Client: The target is serine acetyltransferase from Bacteroides caccae.
Target sequence: MPLNTSIGEGLYLGHHGPVVINQGAVIGANCNIAQNVTIGMENRGLRKGCPAIGDKVLIGAGAVVVGKVSIGDDVMIAPNAFVNCNVPSHTVVFGNPCILKHRDHATEGYIK
Starting antibody, with VH residues prefixed H: and VL residues L:, each chain numbered sequentially: VH: QVQLLESGAVLARPGTSVKISCKASGFTFNFRNLHWVKQRPGQGLEWIGGNDANDAEIMYDPKFQGRVTITADTSTSTVFMELSSLRSEDTAVYYCARLSPTTPGYWGQGTLVTVSS VL: DIQMTQSPSSLSASVGDRVTITCKASQDIDNELSWYQQKPEKAPKSLIYYGDHLADGVPSRFSGSGSGTDYTLTISSLQPEDFATYYCLQLYSSLLTFGGGTKVEIK

The predicted pose of the binder on its target:
């Protein structure tokens, strides 16, 4: 069975810049993906596979989400973050290597 | 809200098949985190099968391999479980659930399947 | 196949008691463990996900802790509505495994 990208309702693309999404990735509802974002697969190691992204996820400009990771709901991924780990719901993620901080309503003001 | 609404109770005879459904609604529509869970009267929870969002392949507990088939209809946001060659020990409540390591779980109300002659 | 050993299988407690329930996995499951509460004739309800994250609307007297193979659910001060059966679930493997359950009964 071929892998296909599954994208939930309400996806917002904030700019017309390039966005690269591997077809094996899954993206939930009400996500906001900025320009120059990569959602890619990993071909090696424990994270071999594609990302699964939940609902109400903001992905900032230039961020990379890669490998077999599970991203929860209400997650803000800061610009240029490199995300190669699981991210629980209600989290702000930033940096490379990424740092996770709990934040209730992490996407408030960015996702309607 | 994610809501999971299961089909109604079923009375079946041994040796037959049953197909039950689970309709997802709300603002989330992703059948890849949907799983089926069995609970016999007075017993614990037992995973039957499903797939997580990262994998396209449906996995089954070996105890059910060969008798259970999980399918989905994305146009109706519905996941199905068909269990064949029914036995008395298949009498149970069958839950559908949306399960992920990074989110809370969401559960249907359960479908009672009764297998009796 | 990852084995989940949940203990105790049952316990008796009084309102106000501190209750501790444990789950031990047969291998490291990297915090990919959830806790559920189930009352008679009801569907399970999510309490804790990702080892120690409290689900929305769950009272703060519930907490999860642990890492690796050993995980704990704690109820800091048991309330009348907390008499129920509790289950852990590992979600690290594509083959999901529940713990055997812990029935919490009134003393």
């Amino acid at each position: 069975m071929p892998l296909n990208t599954s994208i939930g309702e309400g996806l917002y693309l904030g700019h017309h810049g390039p966005v690269v999404i591997n077809q094996g990735a899954v993206i939930g509802a009400n996500c906001n993906i900025a320009q120059n974002v990569t959602i890619g697969m990993e071909n090696r190691g424990l994270r071999k596979g594609c990302p699964a992204i939940g609902d109400k996820v903001l992905i900032g400009a230039g961020a990379v989400v890669v490998g077999k990771v599970s991203i929860g709901d209400d997650v803000m991924i800061a610009p240029n973050a490199f995300v190669n780990c699981n991210v629980p719901s209600h989290t702000v993620v930033f940096g490379n290597p990424c740092i996770l901080k709990h934040r209730d309503h992490a996407t408030e003001g960015y996702i309607k | 809200q994610v809501q999971l609404l299961e089909s109604g109770a079923v009375l079946a005879r041994p040796g037959t098949s049953v197909k039950i459904s689970c309709k997802a609604s709300g603002f989330t529509f992703n059948f890849r985190n949907l799983h089926w869970v069995k609970q016999r009267p007075g017993q614990g929870l037992e995973w039957i099968g499903g797939n997580d969002a990262n994998d396209a392949e449906i996995m089954y507990d070996p105890k059910f391999q060969g008798r259970v088939t999980i399918t989905a209809d994305t146009s109706t946001s519905t996941v199905f479980m068909e269990l064949s060659s029914l036995r008395s020990e298949d009498t149970a409540v069958y839950y559908c659930a949306r399960l992920s390591p990074t989110t809370p779980g969401y559960w249907g109300q359960g479908t009672l399947v009764t297998v009796s002659s | 196949d990852i084995q989940m050993t949940q203990s105790p299988s049952s316990l008796s407690a009084s309102v106000g008691d501190r209750v501790t329930i444990t789950c031990k996995a047969s291998q490291d499951i990297d915090n990919e463990l959830s806790w559920y509460q189930q009352k008679p004739e009801k569907a399970p309800k999510s309490l804790i996900y990702y080892g120690d994250h409290l689900a929305d609307g769950v009272p703060s007297r519930f907490s999860g802790s642990g890492s690796g193979t050993d995980y704990t659910l704690t109820i800091s001060s048991l309330q009348p509505e907390d008499f129920a059966t509790y289950y852990c679930l590992q979600l690290y493997s594509s083959l999901l495994t529940f713990g055997g359950g812990t029935k919490v009964e009134i003393k």
Every structure and every verdict on binding here is computed by a structure prediction model; no assay has measured any of it.

Client: Step 1 combines three mutations: H:N54H in CDR-H2, H:T102V in CDR-H3 and L:H53R in CDR-L2. H:N54 hydrogen-bonds to the backbone of the target's C50 and V69 and rests against K68. H:T102 bonds to S70, lies against S70, N86, V87 and P88, and pairs backbone to backbone with S89. L:H53 touches only P88. Is the trio an upgrade over the parent sequence for binding?

Consultant: Yes, it's a predicted upgrade, and all three mutations carry forward. H:H54 now covers P51, A52, K68 and V69, and bonds to S70 and the backbone of C50. H:V102 gives up its side-chain bond to S70 but keeps the backbone pairing with S89. L:R53 reaches H102 as well as P88, and bonds to T91 and the backbone of S89. The longer, charged arginine probably helps with that reach, though the three contributions can't be separated.

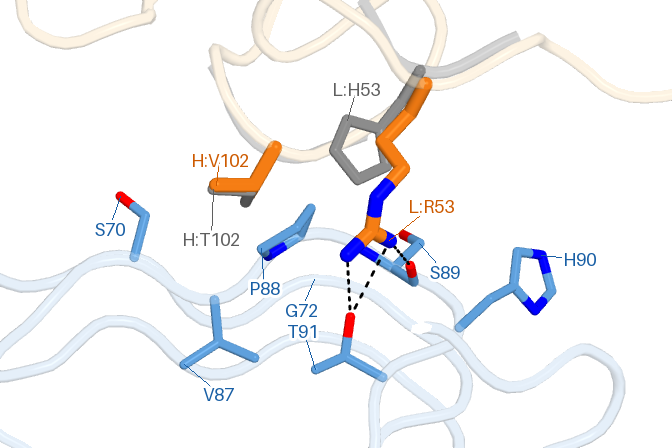
H:T102V and L:H53R beside the target's S70, G72, V87, P88, S89, H90 and T91, with old side chains gray, new ones orange and target residues blue. The close-ups each come from a single predicted structure, whose polar contacts are dashed; a bond that most other predictions lack is treated as absent in the text.

Client: Step 2 makes H:V102T, H:T103S and L:R53H together. H:V102 sits against S70, G72, V87 and P88 and pairs with S89, H:T103 only grazes G72, D73 and S89, and L:R53 has the contacts you just described. How is the favourability of binding affected?

Consultant: It is predicted to be essentially unaffected, so the parent sequence stands. H:T102 keeps the S89 pairing but loses G72. H:S103 gains hydrogen bonds to D73 and S89, while L:H53 falls back to P88 alone. New polar contacts in the heavy chain may be offsetting those lost in the light chain, but the combination can't prove it.

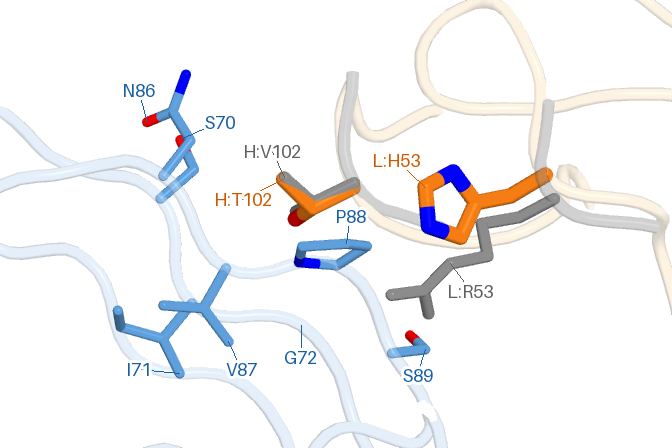
H:V102T and L:R53H near the target's S70, I71, G72, N86, V87, P88 and S89.

Client: Step 3 brings H:F27W in CDR-H1, L:Y49E in the light-chain framework and L:R53W. H:F27 lightly brushes D55, L:Y49 lies against S89, and L:R53 holds P88, H102, T91 and the S89 backbone. Does binding get better or worse?

Consultant: Worse, most likely, by the model's reckoning, and none of the three is kept. H:W27 still only brushes D55. L:E49 makes no lasting contact with the target, and L:W53 stays against P88 and H102 but drops the hydrogen bonds to T91 and S89. Tryptophan offers aromatic surface without arginine's charge, which may be a poor exchange here, but L:Y49E could equally be to blame.

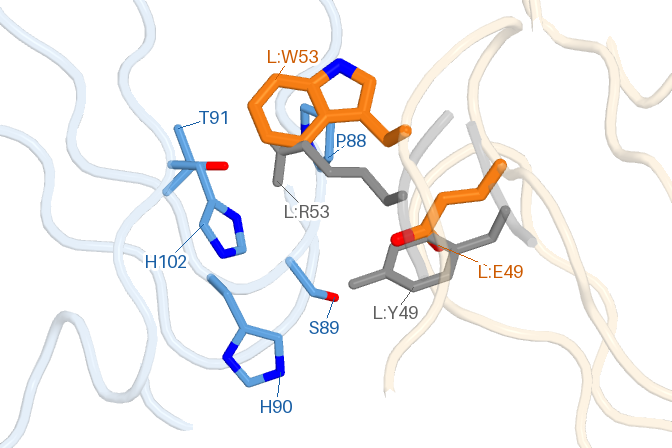
L:R53W and L:Y49E by the target's P88, S89, H90, T91 and H102.

Client: Step 4 is a single mutation, H:V102G, at the residue that sits against S70, G72, V87 and P88 and pairs with S89. Is it an upgrade?

Consultant: No, it's a predicted downgrade, and a large one. The model no longer places the antibody reliably, so there are no new contacts to read. Glycine has no side chain to fill the space valine occupied, and it makes the loop more flexible; either could explain the loss. The parent sequence keeps H:V102.

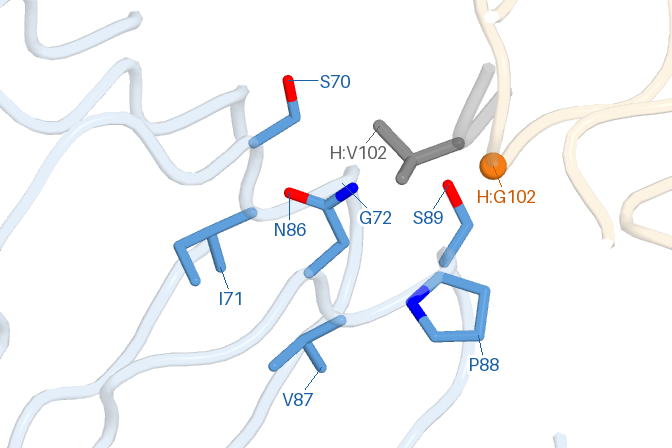
H:V102G with the target's S70, I71, G72, N86, V87, P88 and S89.

Client: Step 5 tests H:T103S alone. That threonine only skims G72, D73 and S89. How does the mutation affect the favourability of binding?

Consultant: It is predicted to go up, and H:S103 joins the parent sequence. The serine hydrogen-bonds to S89, and L:Y49 now bonds to the S89 backbone. H:H54 rearranges too: it bonds to the backbone of V69 instead of C50, and lies against A52, K68 and S70. Serine keeps threonine's hydroxyl but is smaller, which may let it sit more comfortably.

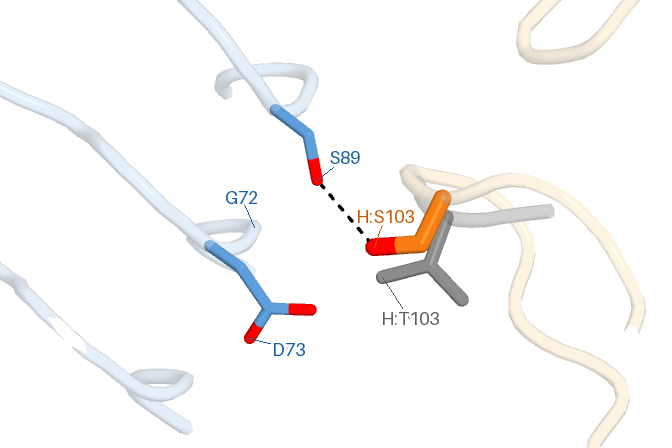
H:T103S facing the target's G72, D73 and S89.

Client: Step 6 is H:H54N, returning that position to the starting residue. H:H54 touches A52, K68 and S70 and bonds to the V69 backbone. Is binding better or worse?

Consultant: Worse, most likely, and the predicted drop is large, so H:H54 stays. H:N54 actually bonds to S70 and to the backbone of C50 and V69, and still meets K68. It loses A52, and in the light chain L:Y49 loses its bond to S89 and L:Y50 its contact with N86. Asparagine lacks histidine's aromatic ring, but the contacts don't fully explain so large a fall.

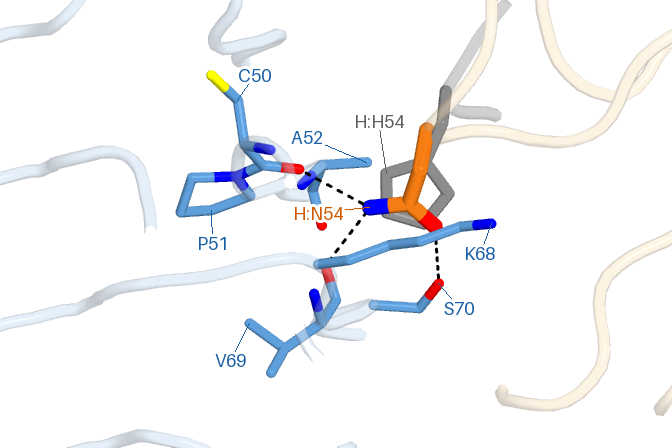
H:H54N among the target's C50, P51, A52, K68, V69 and S70.

Client: Step 7 tries H:H54A at the same place, where histidine has those same contacts. Is alanine an upgrade?

Consultant: No, it's a downgrade, again predicted to be large. H:A54 touches only K68, and the antibody settles differently on the target. Two salt bridges disappear, H:R98 with D73 and L:D30 with R47, along with L:Y50's contact with N86. Alanine is too small and nonpolar to replace histidine's contacts, which probably contributes. The parent sequence is unchanged.

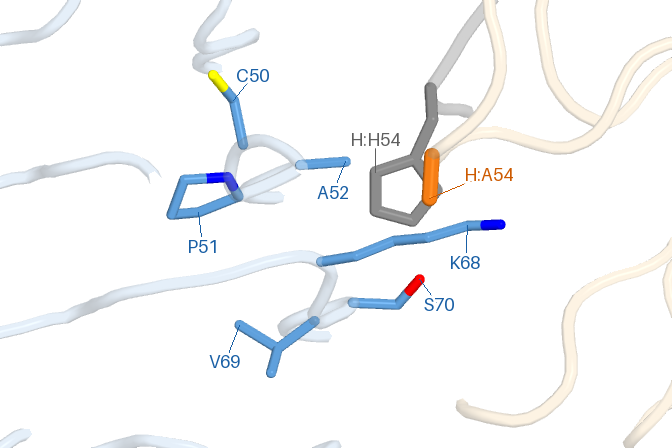
H:H54A set against the target's C50, P51, A52, K68, V69 and S70.

Client: Step 8 groups H:F29G and H:R32H in CDR-H1 with L:Y49F. H:F29 has no lasting contact with the target, H:R32 lies along V26, and L:Y49 touches S89 and bonds to its backbone. What happens to the favourability of binding?

Consultant: It is predicted to go down sharply, and nothing carries forward. The model finds no dependable placement, so the new contacts are unknown. L:Y49F removes the hydroxyl and so the side chain's hydrogen-bonding ability, but any of the three could be responsible.

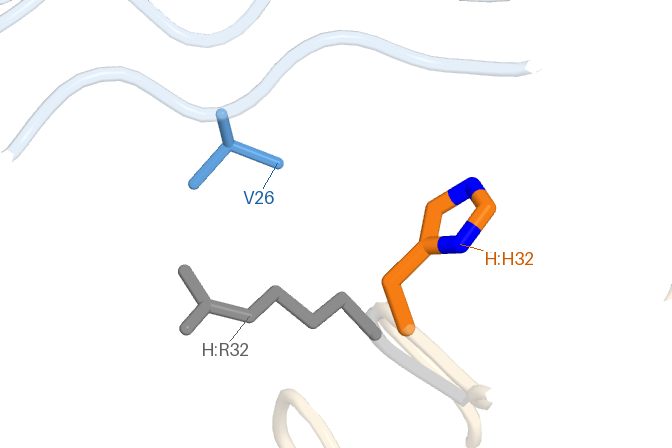
H:R32H near the target's V26, with the variant laid onto the earlier design's pose.

Client: Step 9 joins H:H54S, L:Y50P and L:R53K. H:H54 spans A52, K68, S70 and the V69 backbone, L:Y50 rests on N86 and P88, and L:R53 reaches P88, H102, T91 and the S89 backbone. Better or worse?

Consultant: Worse, most likely, and by a wide predicted margin; the parent sequence stays. Again the model can't settle on a placement. Proline is a plausible problem because it is rigid and lacks tyrosine's aromatic ring, but this combination can't separate it from the other two.

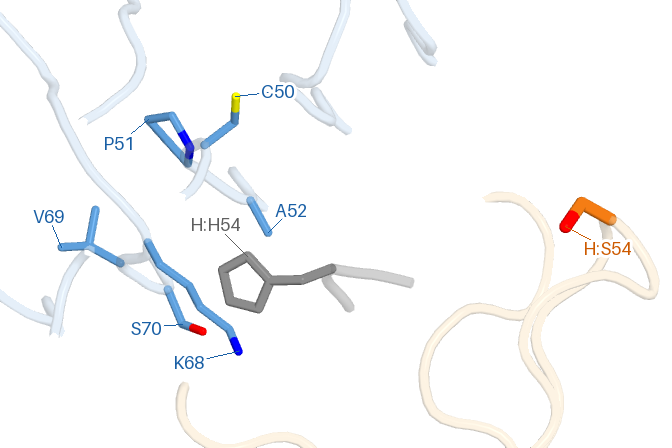
H:H54S by the target's C50, P51, A52, K68, V69 and S70, with the variant laid onto the earlier design's pose.

Client: Step 10 isolates H:R32N. The arginine lies along V26 and does little else. Is the mutation an upgrade?

Consultant: No, it's a predicted downgrade, and a large one for a residue with a single listed contact. The placement becomes unreliable. Asparagine is shorter and uncharged, so it may not cover V26 as arginine does, though that contact alone hardly accounts for the size of the effect. H:R32 is kept.

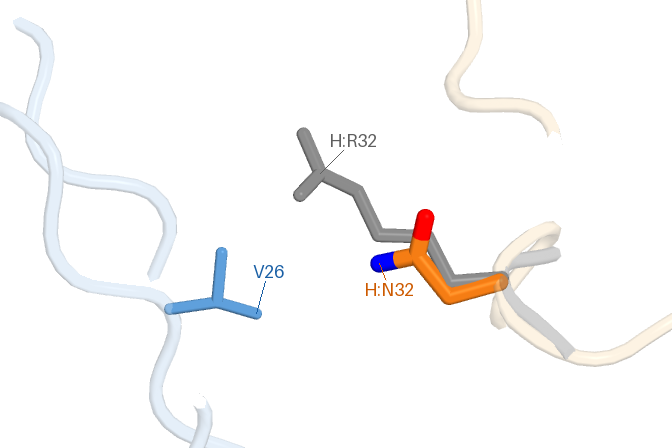
H:R32N near the target's V26, with the variant laid onto the earlier design's pose.

Client: Step 11 pairs H:V102H with L:Y49I and L:R53K. H:V102 sits against S70, G72, N86, V87 and P88 and pairs with S89, L:Y49 touches and bonds to S89, and L:R53 has its usual contacts. How is binding favourability affected?

Consultant: It is predicted to go down, again by a lot, and the parent sequence stands. No trustworthy placement emerges. Histidine is bulkier and more polar than valine, which may not suit this spot, while isoleucine can't form tyrosine's side-chain hydrogen bond. The model doesn't show which change matters most.

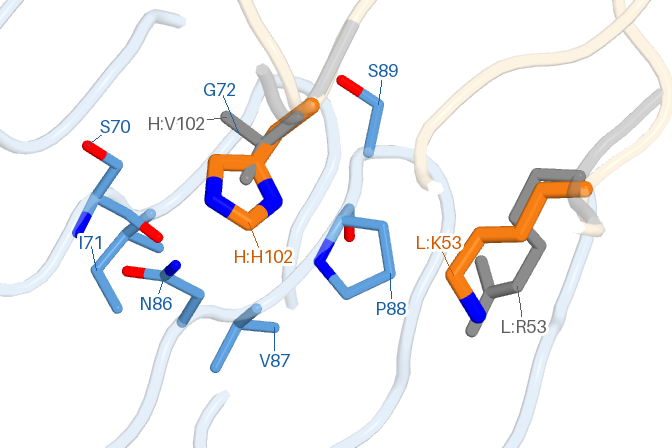
H:V102H and L:R53K around the target's S70, I71, G72, N86, V87, P88 and S89, with the variant laid onto the earlier design's pose.

Client: Step 12 changes only L:R53Y, where arginine touches P88 and H102 and bonds to T91 and the S89 backbone. Does binding get better or worse?

Consultant: Most likely neither, according to the model, so arginine stays. L:Y53 keeps P88 and H102 but loses both hydrogen bonds. Tyrosine's aromatic surface may make up for them, which suggests those bonds aren't indispensable.

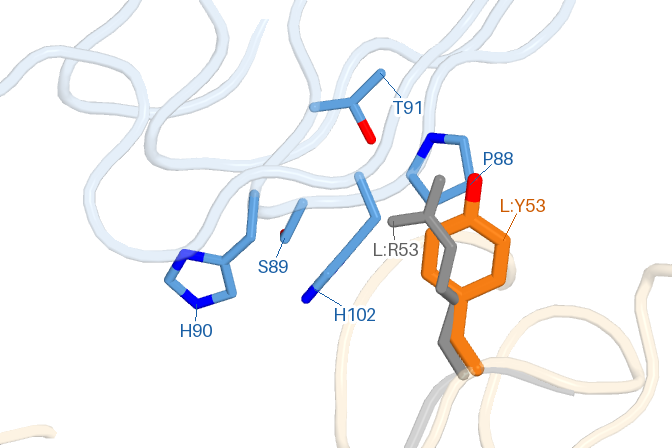
L:R53Y alongside the target's P88, S89, H90, T91 and H102.

Client: Step 13 combines H:N30D in CDR-H1, H:V102L and L:Y50S. H:N30 just grazes S6 and V26, H:V102 has its S70-to-S89 contacts, and L:Y50 rests on N86 and P88. Is that an upgrade?

Consultant: No, it's a downgrade, with a large predicted loss, and the parent sequence holds. The model has no reliable placement to offer. Serine is much smaller than tyrosine and has no ring to lay on P88, a likely weakness, but leucine's extra bulk or the new negative charge at H:30 might matter as much.

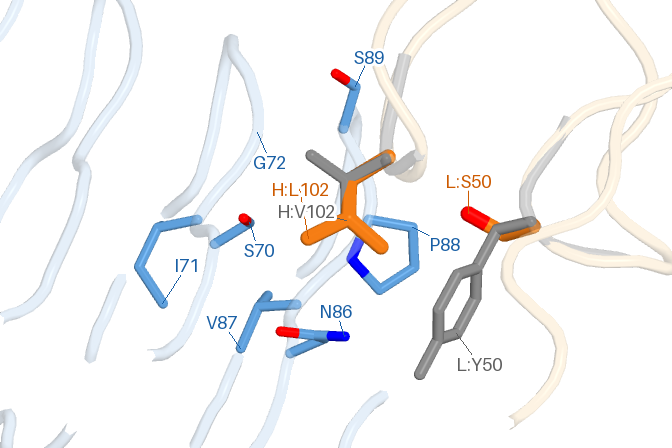
H:V102L and L:Y50S with the target's S70, I71, G72, N86, V87, P88 and S89, with the variant laid onto the earlier design's pose.

Client: Step 14 makes H:F29Y, L:Y49S and L:Y50I. H:F29 has no lasting target contact, L:Y49 touches and bonds to S89, and L:Y50 covers N86 and P88. What does that do to the favourability of binding?

Consultant: It is predicted to go down markedly, so none is kept. H:Y29 still has no lasting contact, L:S49 has none either, and L:I50 keeps P88 but loses N86. H:H54 picks up S70, V69 and the C50 backbone, evidently without rescuing the result. Losing two aromatic tyrosines side by side is a reasonable suspect, though not an isolated one.

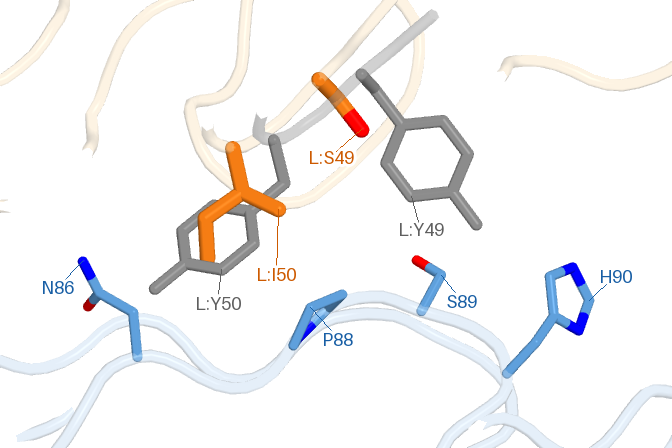
L:Y50I and L:Y49S near the target's N86, P88, S89 and H90.

Client: Step 15 takes H:H54S by itself, replacing the histidine that meets A52, K68, S70 and the V69 backbone. Better or worse?

Consultant: Worse, most likely, with another large predicted drop; histidine remains. H:S54 merely grazes G24 and C50, and the antibody shifts on the target. L:D30 loses its salt bridge with R47, L:Y49 its bond to S89 and L:Y50 its contact with N86. Serine is polar but small, so it probably can't span the surface histidine covers.

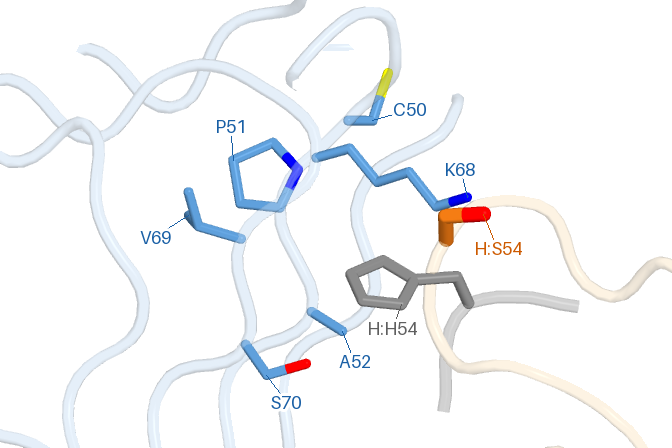
H:H54S beside the target's C50, P51, A52, K68, V69 and S70.

Client: Step 16 puts H:H54N together with L:R53H and L:S94L in CDR-L3. The first two replace residues whose contacts we've covered; L:S94 has no lasting contact. Is this an upgrade?

Consultant: No, it's a predicted downgrade, and a large one, so the parent sequence stays. H:N54 bonds to the C50 and V69 backbones and touches A52 and K68, L:H53 retains only P88, and L:L94 just skims K68. H:D52 gains a salt bridge with K68, but L:Y50 loses N86. H:H54N was already harmful alone, so it probably weighs here too.

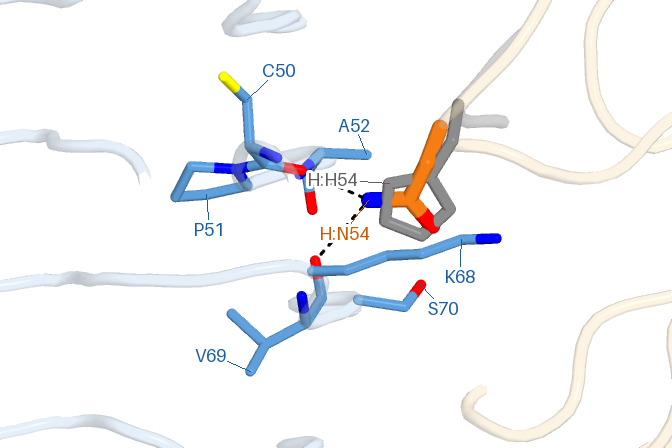
H:H54N, from the combined variant, by the target's C50, P51, A52, K68, V69 and S70.

Client: Step 17 introduces H:T28S in CDR-H1, H:A56R in CDR-H2 and H:P101N in CDR-H3. H:T28 sits against G28 and A29, H:A56 has no lasting contact, and H:P101 skims S70. How is the favourability of binding affected?

Consultant: It is predicted to go up, and all three are carried forward. H:S28 keeps G28 and A29, and its backbone now bonds to D55. H:N101 hydrogen-bonds to S70, which proline's nonpolar side chain could not do. H:R56 still has no lasting contact, so its share, if any, is unclear.

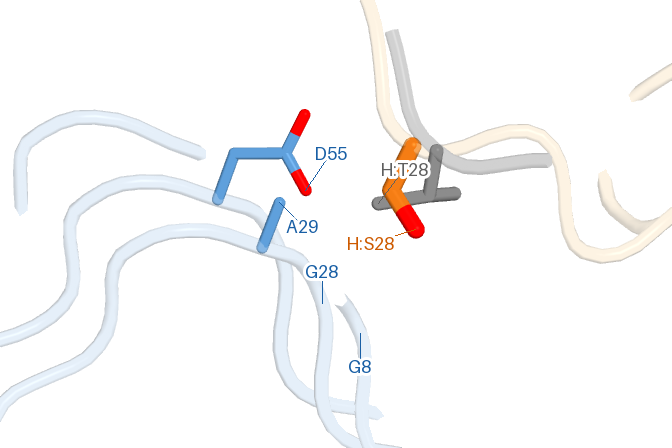
H:T28S close to the target's G8, G28, A29 and D55.

Client: Where does that leave the design?

Consultant: The step 17 sequence is the overall best, predicted to bind far better than the starting antibody.
Final sequence: VH: QVQLLESGAVLARPGTSVKISCKASGFSFNFRNLHWVKQRPGQGLEWIGGNDAHDREIMYDPKFQGRVTITADTSTSTVFMELSSLRSEDTAVYYCARLSNVSPGYWGQGTLVTVSS VL: DIQMTQSPSSLSASVGDRVTITCKASQDIDNELSWYQQKPEKAPKSLIYYGDRLADGVPSRFSGSGSGTDYTLTISSLQPEDFATYYCLQLYSSLLTFGGGTKVEIK

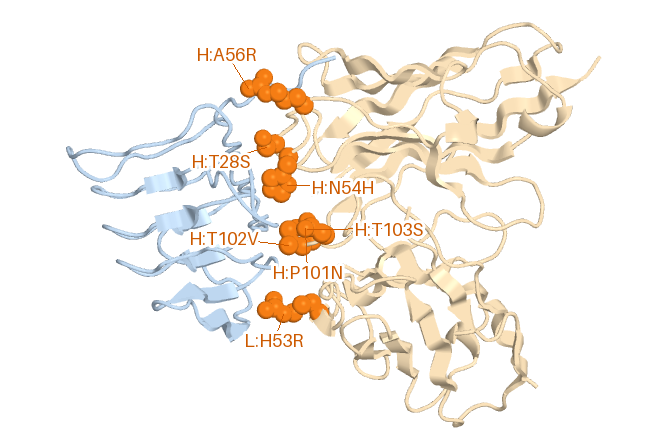
The whole final complex, with the target pale blue, the binder pale orange and the side chains that differ from the start shown as orange spheres.

Client: So what does this target want from a binder?

Consultant: The predictions favor histidine at H:54, over the stretch from C50 to S70. Asparagine, alanine and serine each cause a large predicted loss there on their own, so hydrogen bonding without histidine's ring is not enough. They also favor arginine at H:32 by V26; asparagine alone is far worse.

At H:102, the groove formed by S70, G72, V87 and P88 suits a compact side chain, with the backbone pairing to S89. Valine serves well, threonine seems tolerable, and glycine is to be avoided. Histidine and leucine appear only in failing combinations, so doubt remains. Next door, a small hydroxyl residue, serine, is favored at H:103 to bond to S89.

On the light chain, keep tyrosine at L:49 for S89 and at L:50 for N86 and P88. Every combination replacing either is predicted to be worse, though neither was tested alone. L:53 is more forgiving: arginine and tyrosine come out about equal beside P88 and H102, while lysine and tryptophan appear only in combinations that lose.

Charge matters too. The final model pairs H:R98 with D73 and L:D30 with R47, and L:E32 bonds to N86. None of these was mutated, but the salt bridges vanish in some poor variants, so they look worth preserving. Serine at H:28 and asparagine at H:101 are reasonable choices near D55 and S70, with the caution that they arrived together with H:R56.